# Design review: a minibinder against a RelE/StbE family toxin

The target is a type II toxin-antitoxin system mRNA interferase toxin of the RelE/StbE family, from Leptolyngbyaceae.

Target sequence, possibly a single domain: MAYRVEFKTEALAEIERLSPTNQERVLRKIRWLGDHFEQLTPQALTGNLSGLFKLRIGDYRSLYSFNDETELITIHRIGHRSGIYL

Starting binder sequence: DEEEFKELVEEAIEIMRKLAVYVHNIDLILKFIRVIRKIRENANSKKEFKKYLRKFLRLLNDFGDDDGDNDEDDSDSMKQLIKELKKIEEKADQ

Computed backbone of the complex, before any changes:
């Protein structure tokens, strides 16, 4: 069963600033996350990012949360691995 | 003037981004991002801005015309944002 995906406005703004090629790459991987989520083990974050999970997209990361009752993934942030955890 | 028009364009993009929050379809999100890019690329043309703003509204209408199992605050919030976006189109004509 595929999970639906929604984006917070901050994540949308971050995607808008990527090149067209990276926008497609990021969105394709996020679609993959939704389509396969039931078979995945989410990679949890700790500390001040507790409650969020990470998705690796080449040199980029997406920080997300999910709700199994509504089958919904919420994308909170998207950014380069070197700066997204700060 | 030209600076005032650019401010209207940025205001419209912010509203479009807020509307995208209610969308759960990745293909539609990609289409929104493409429209926003075209608006930015043509930010000095009122004609092109109106063209792409109307395309954005049409995309919402085509996908937002679901049976109303979400007839709550989200629907009212979307209607208000759409109203605000249409007002920006009117201001751009001046």
């Amino acid at each position: 069963m595929a999970y639906r995906v929604e984006f917070k406005t901050e994540a949308l703004a971050e995607i808008e600033r990527l090149s067209p090629t990276n926008q497609e790459r990021v969105l394709r991987k996020i679609r993959w996350l939704g389509d396969h989520f039931e078979q995945l083990t989410p990679q949890a974050l700790t500390g001040n990012l507790s409650g969020l999970f990470k998705l690796r997209i080449g040199d980029y990361r997406s920080l997300y949360s999910f709700n199994d009752e509504t089958e919904l993934i919420t994308i909170h942030r998207i950014g380069h691995r070197s700066g997204i955890y700060l | 003037d030209e600076e005032e028009f650019k401010e209207l364009v940025e205001e419209a993009i912010e509203i479009m981004r807020k509307l995208a929050v209610y969308v759960h379809n990745i293909d539609l999100i990609l289409k929104f991002i493409r429209v926003i890019r075209k608006i930015r690329e043509n930010a000095n043309s009122k004609k092109e801005f109106k063209k792409y703003l109307r395309k954005f509204l049409r995309l919402l209408n085509d996908f937002g015309d679901d049976d109303g199992d979400n007839d709550e605050d989200d629907s009212d919030s979307m209607k208000q944002l759409i109203k605000e976006l249409k007002k920006i189109e009117e201001k751009a004509d001046q």

All structures and binding outcomes described here are computed predictions, and none has been measured.

Round 1. D27R reverses a charge in the binder's helix 2, where D27 forms a salt bridge with target R31. The variant scores far below the starting design, which remains the template, the best design so far and the basis for the next round. No reliable binding pose emerges, probably because an attraction has become a repulsion between two arginines.

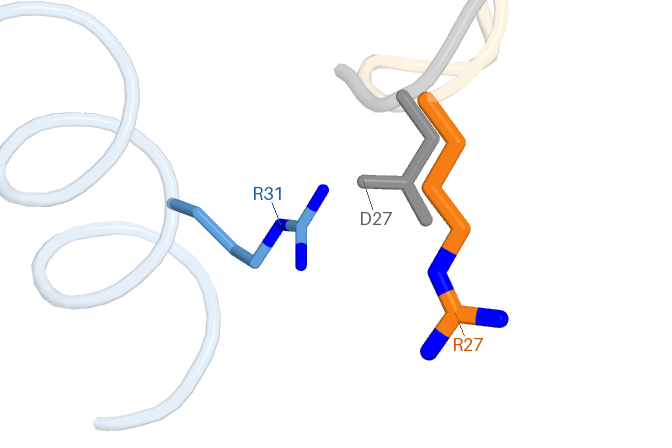
D27R beside target R31, with the old side chain in gray, the new one in orange and target residues in blue. Dashes in these pictures mark polar contacts in a single prediction; the text goes by what most predictions agree on, which may be fewer bonds.

Round 2. R17N shortens a binder residue in helix 1 that lies against target T9, L12 and A13 and pairs with E16. This scores far below the template, and the binder cannot be placed with confidence. Asparagine lacks the charge and likely also the reach to cover this stretch of target helix.

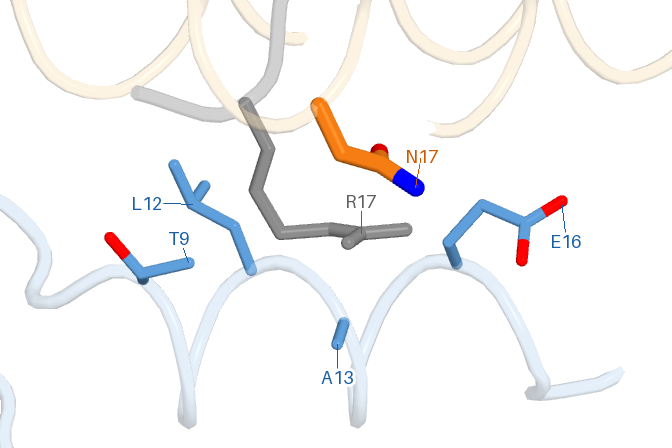
R17N with target T9, L12, A13 and E16.

Round 3. I26Y/R37K changes two positions in helix 2. Binder I26 nestles among target V5, F7, L27 and R31, while binder R37 rests on target P20 and hydrogen-bonds to Q23. The pair scores far below the template and yields no dependable pose. Tyrosine may be too bulky for the isoleucine's site, though this round alone cannot separate the replacements.

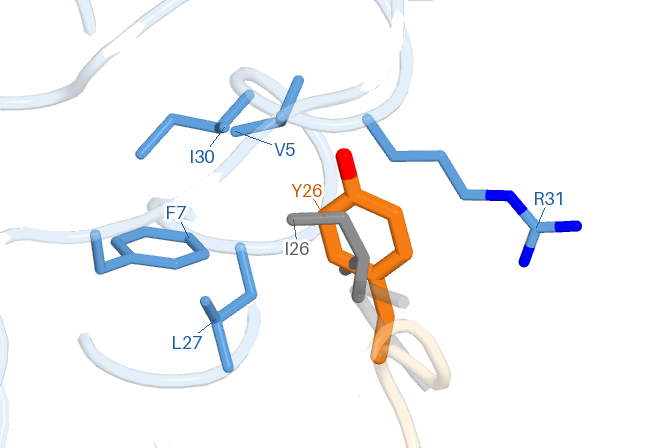
I26Y with target V5, F7, L27, I30 and R31.

Round 4. R37K alone alters the binder's contact with target P20 and Q23. It scores below the template. The lysine only grazes P20, and the hydrogen bond to Q23 is gone, which plausibly explains the drop. Since the loss is milder than in round 3, I26Y appears to have done harm of its own there.

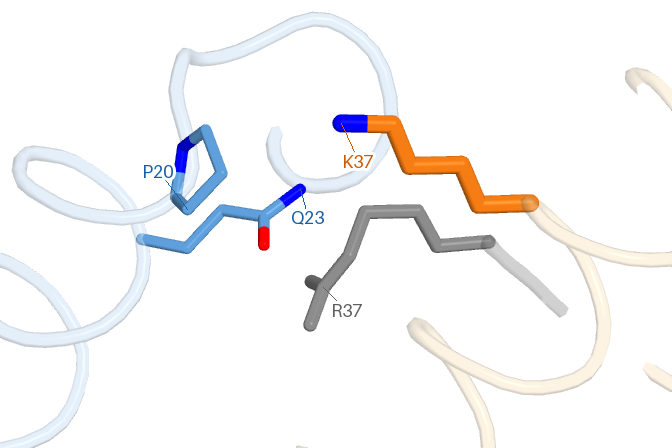
R37K with target P20 and Q23.

Round 5. N25E/I26E puts glutamates at binder N25, a loop residue with no lasting target contact, and I26, which touches target V5, F7, L27 and R31. The result scores far below the template, with no credible pose. Burying a charge in a largely hydrophobic patch is the likeliest cause, although N25E is not tested separately.

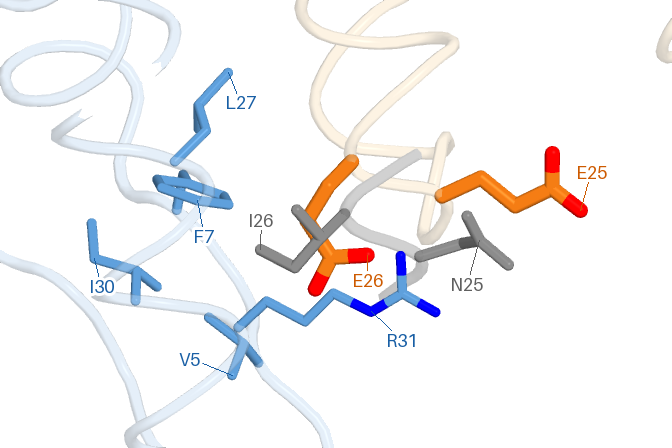
N25E/I26E with target V5, F7, L27, I30 and R31.

Round 6. I33V/R37K trims binder I33, which touches target I15 and Q23, and again replaces the arginine that meets target P20 and Q23. The pair scores above the template, and both replacements are carried forward. V33 now sits against target I15 and E16, and K37 hydrogen-bonds to the backbone of target L18. Binder R34 gains hydrogen bonds to target Q23 and the P20 backbone, while binder H24 trades its contact with target E6 for a bond to the V5 backbone. Because R37K alone is unfavorable, I33V makes the difference in this pairing, perhaps by letting helix 2 settle where its polar side chains find new partners.

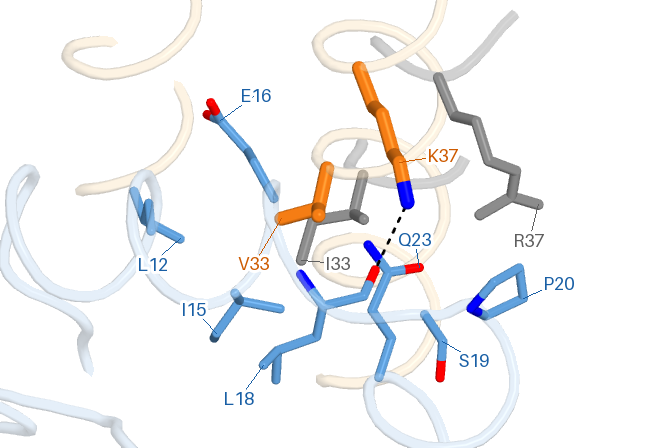
I33V/R37K with target L12, I15, E16, L18, S19, P20 and Q23.

Round 7. I36R places a positive charge where binder I36, in helix 2, leans on target E16. It scores far below the template, and the complex is no longer confidently predicted. A nearby glutamate is evidently not enough to make arginine fit, and the site may need the compact shape of isoleucine.

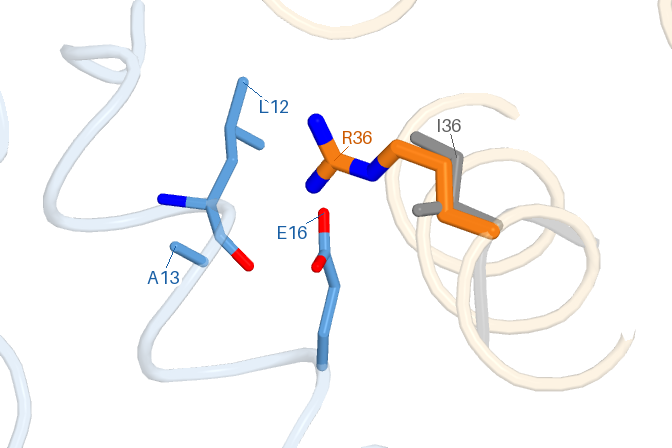
I36R laid onto the template's pose, with target L12, A13 and E16.

Round 8. A20V enlarges a binder residue in helix 1 that only brushes target L12. The variant scores about level with the template and is not kept. V20 makes fuller contact with L12, but binder I29 loses target L12 and L27, and binder H24 loses its bond to the target V5 backbone. The gain and the losses seem to cancel.

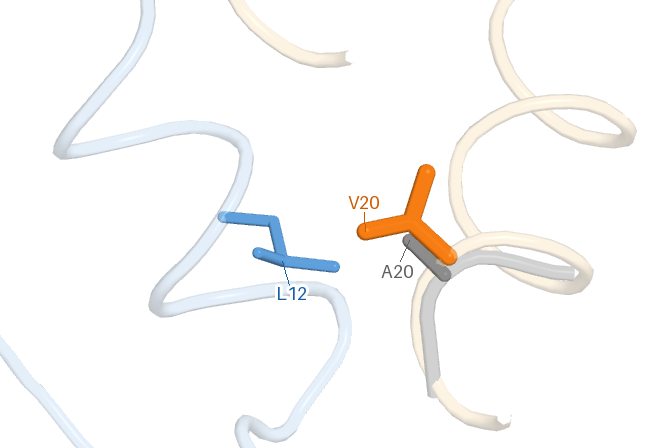
A20V with target L12.

Round 9. E7R/I29V changes binder E7, a helix 1 residue with no stable target contact, and binder I29, which reaches from helix 2 to target F7, L12 and L27. Together they score far below the template. R7 still has no partner on the target, and V29 retains only F7. Poorer filling of the hydrophobic patch is the likely reason, though the charge reversal may contribute.

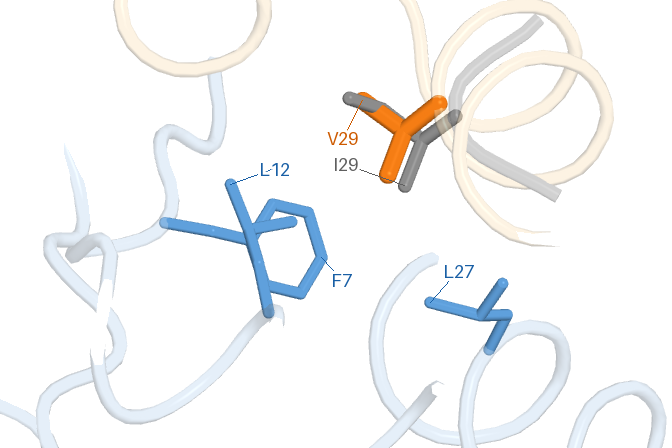
I29V with target F7, L12 and L27.

Round 10. R17F/E72K replaces binder R17, which now touches target T9 and A13 and pairs with E16, and binder E72, which lies off the interface in helix 4. This design scores above the template and takes its place. F17 covers target L12, A13 and E16, while K72 makes no steady contact. Binder V21 picks up target T9, binder I26 reaches target I30, and binder H24 returns to target E6 while losing its bonds to R4 and V5. A broad ring lying on the target helix probably more than repays the lost salt bridge, but the credit cannot be separated from E72K.

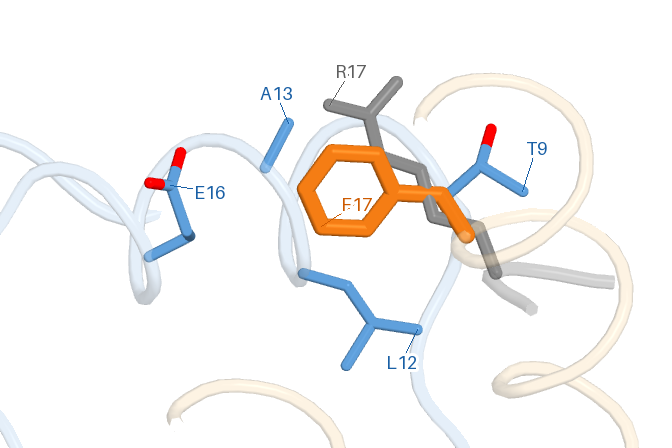
R17F with target T9, L12, A13 and E16.

Round 11. F17M/D27S exchanges the binder's ring over target L12, A13 and E16, along with the aspartate paired with target R31. It scores far below the template. M17 keeps those contacts and adds T9, and S27 hydrogen-bonds to R31. Binder I26 shifts from target F7 to V5, and binder H24 leaves target E6. Losing the salt bridge is a plausible cost, consistent with round 1, though flexible methionine may also be a poor substitute for the ring.

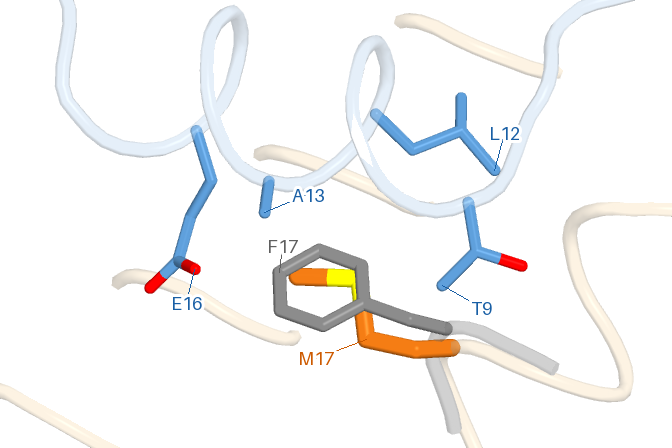
F17M with target T9, L12, A13 and E16.

Round 12. K87E reverses a charge in the binder's helix 4, at a residue with no persistent target contact. It scores about the same as the template, which stays. The glutamate does not engage the target either, so this position appears to matter little to the interface.

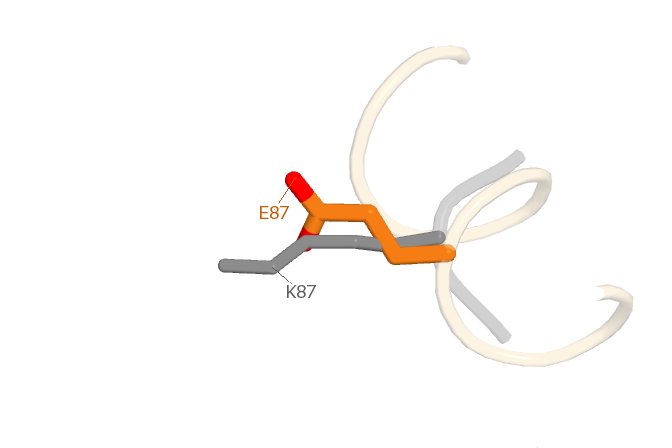
K87E, with no target residue near enough to be drawn.

Round 13. R34E/R40E reverses two charges in helix 2. Binder R34 pairs with target E24 and hydrogen-bonds to Q23 and the P20 backbone, while binder R40 lies along target E16 and forms a salt bridge with it. The variant scores far below the template, and its pose shifts. E34 finds target R28 but sits close to the like-charged E24, and E40 rests on target P20. Binder F17 slides from target L12 and A13 to I15. Repulsion from the two target glutamates probably pushes the binder out of register.

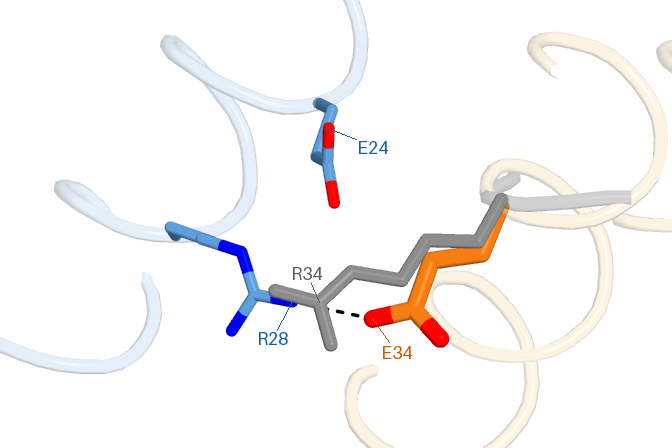
R34E with target E24 and R28, the earlier binder laid onto the new pose.

Round 14. V21S puts a small polar residue in helix 1, where binder V21 touches target T9. It scores above the template and is carried forward. S21 only skims target F7, T9 and L12, and binder L30 loses a contact with target Q23. The gain belongs to this single replacement, but the contacts do not explain it.

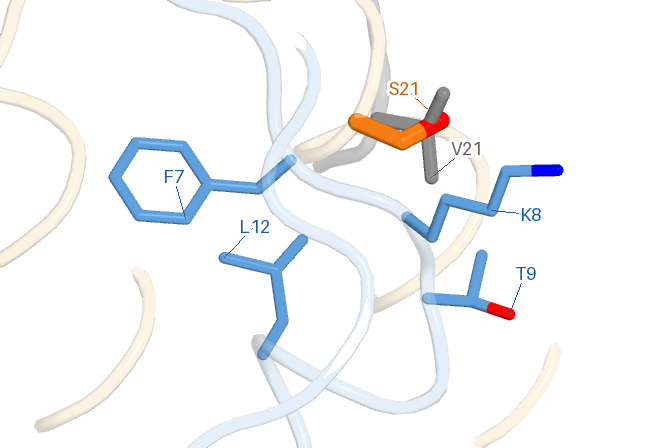
V21S with target F7, K8, T9 and L12.

Round 15. K18R/H24R replaces binder K18, which just reaches target T9 from helix 1, and the binder's loop residue H24, which currently bonds to target R4 and touches E6. The pair scores roughly even with the template and is not adopted. R18 lies against T9, and R24 contacts target R4 and L72 and forms a salt bridge with E6. These additions may bring little because exposed polar contacts compete with water.

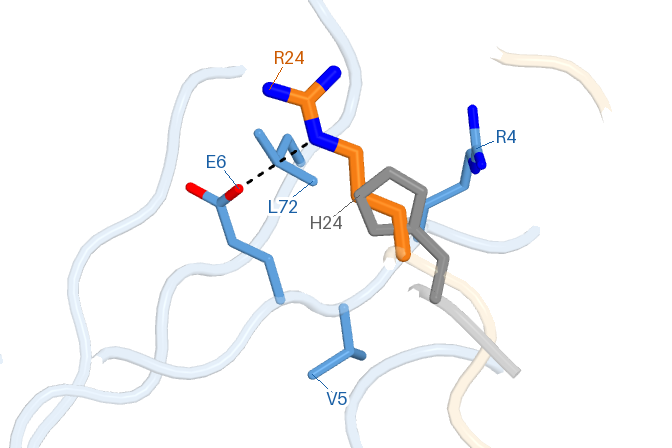
H24R with target R4, V5, E6 and L72.

Round 16. F17V/I26V shrinks binder F17, which spans target T9, L12, A13 and E16, and binder I26, which meets target L27, I30 and R31. The design scores far below the template. V17 holds only T9 and A13, V26 touches target V5, F7 and L27, and binder R34 loses its bond to target Q23. Reduced coverage of the target helices is a reasonable explanation, with each replacement's share unknown.

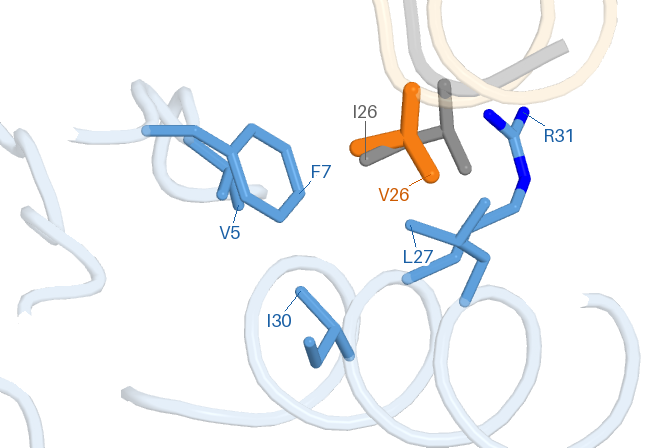
I26V with target V5, F7, L27, I30 and R31.

Round 17. F17Y/L30V adds a hydroxyl to the binder's ring over target T9, L12, A13 and E16, and shortens binder L30, which rests on target L27. This scores far below the template. Y17 keeps the ring's contacts and adds a hydrogen bond to E16, and V30 still touches L27. However, binder I26 loses L27, and binder R34 loses its bonds to target P20 and Q23. Valine, shorter and less suited to a helix than leucine, may disturb the seating of helix 2, though the hydroxyl could also be responsible.

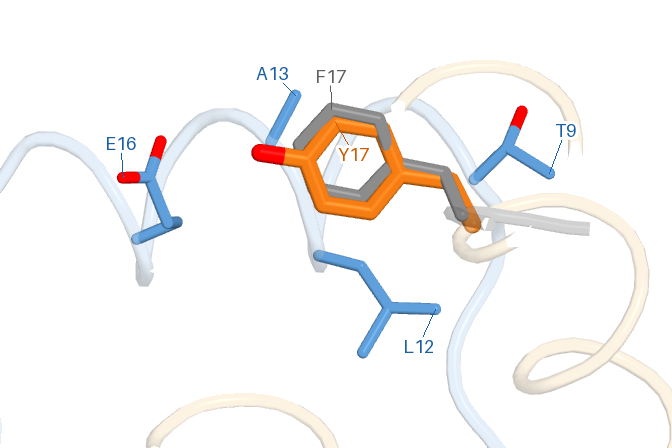
F17Y with target T9, L12, A13 and E16.

The best design overall is the template from round 14. It carries R17F/V21S/I33V/R37K/E72K, scores far above the starting design and has a confidently predicted interface.

Final binder sequence: DEEEFKELVEEAIEIMFKLASYVHNIDLILKFVRVIKKIRENANSKKEFKKYLRKFLRLLNDFGDDDGDNDKDDSDSMKQLIKELKKIEEKADQ

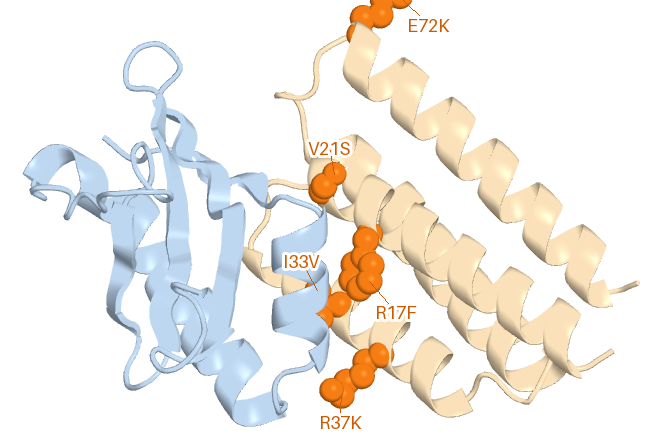
The final complex, with the target in pale blue, the binder in pale orange and side chains that differ from the start as orange spheres.

The predictions favor a hydrophobic center on the binder's helix 2, with I26 against target L27, I30 and R31, I29 against target F7, L12 and L27, and L30 against target L27. Further along, they favor binder V33 over target I15 and E16, together with K37 bonding to the target backbone, and I36 against target E16. In helix 1, the preferred design has phenylalanine at 17, lying across target T9, L12, A13 and E16, and serine rather than valine at 21.

Around that center, the predictions favor complementary charges: binder D27 with target R31, R34 with target E24, and R40 with target E16. Binder H24 and D69 both engage target R4, although position 24 appears to tolerate arginine and D69 is untested. The changes to avoid are reversed charges at 27 or at 34 and 40, tyrosine or glutamate at 26, arginine at 36, and a short side chain at 17. Valine at 26, 29 or 30, serine at 27, and methionine or tyrosine at 17 also look unfavorable, though each is seen only alongside another replacement.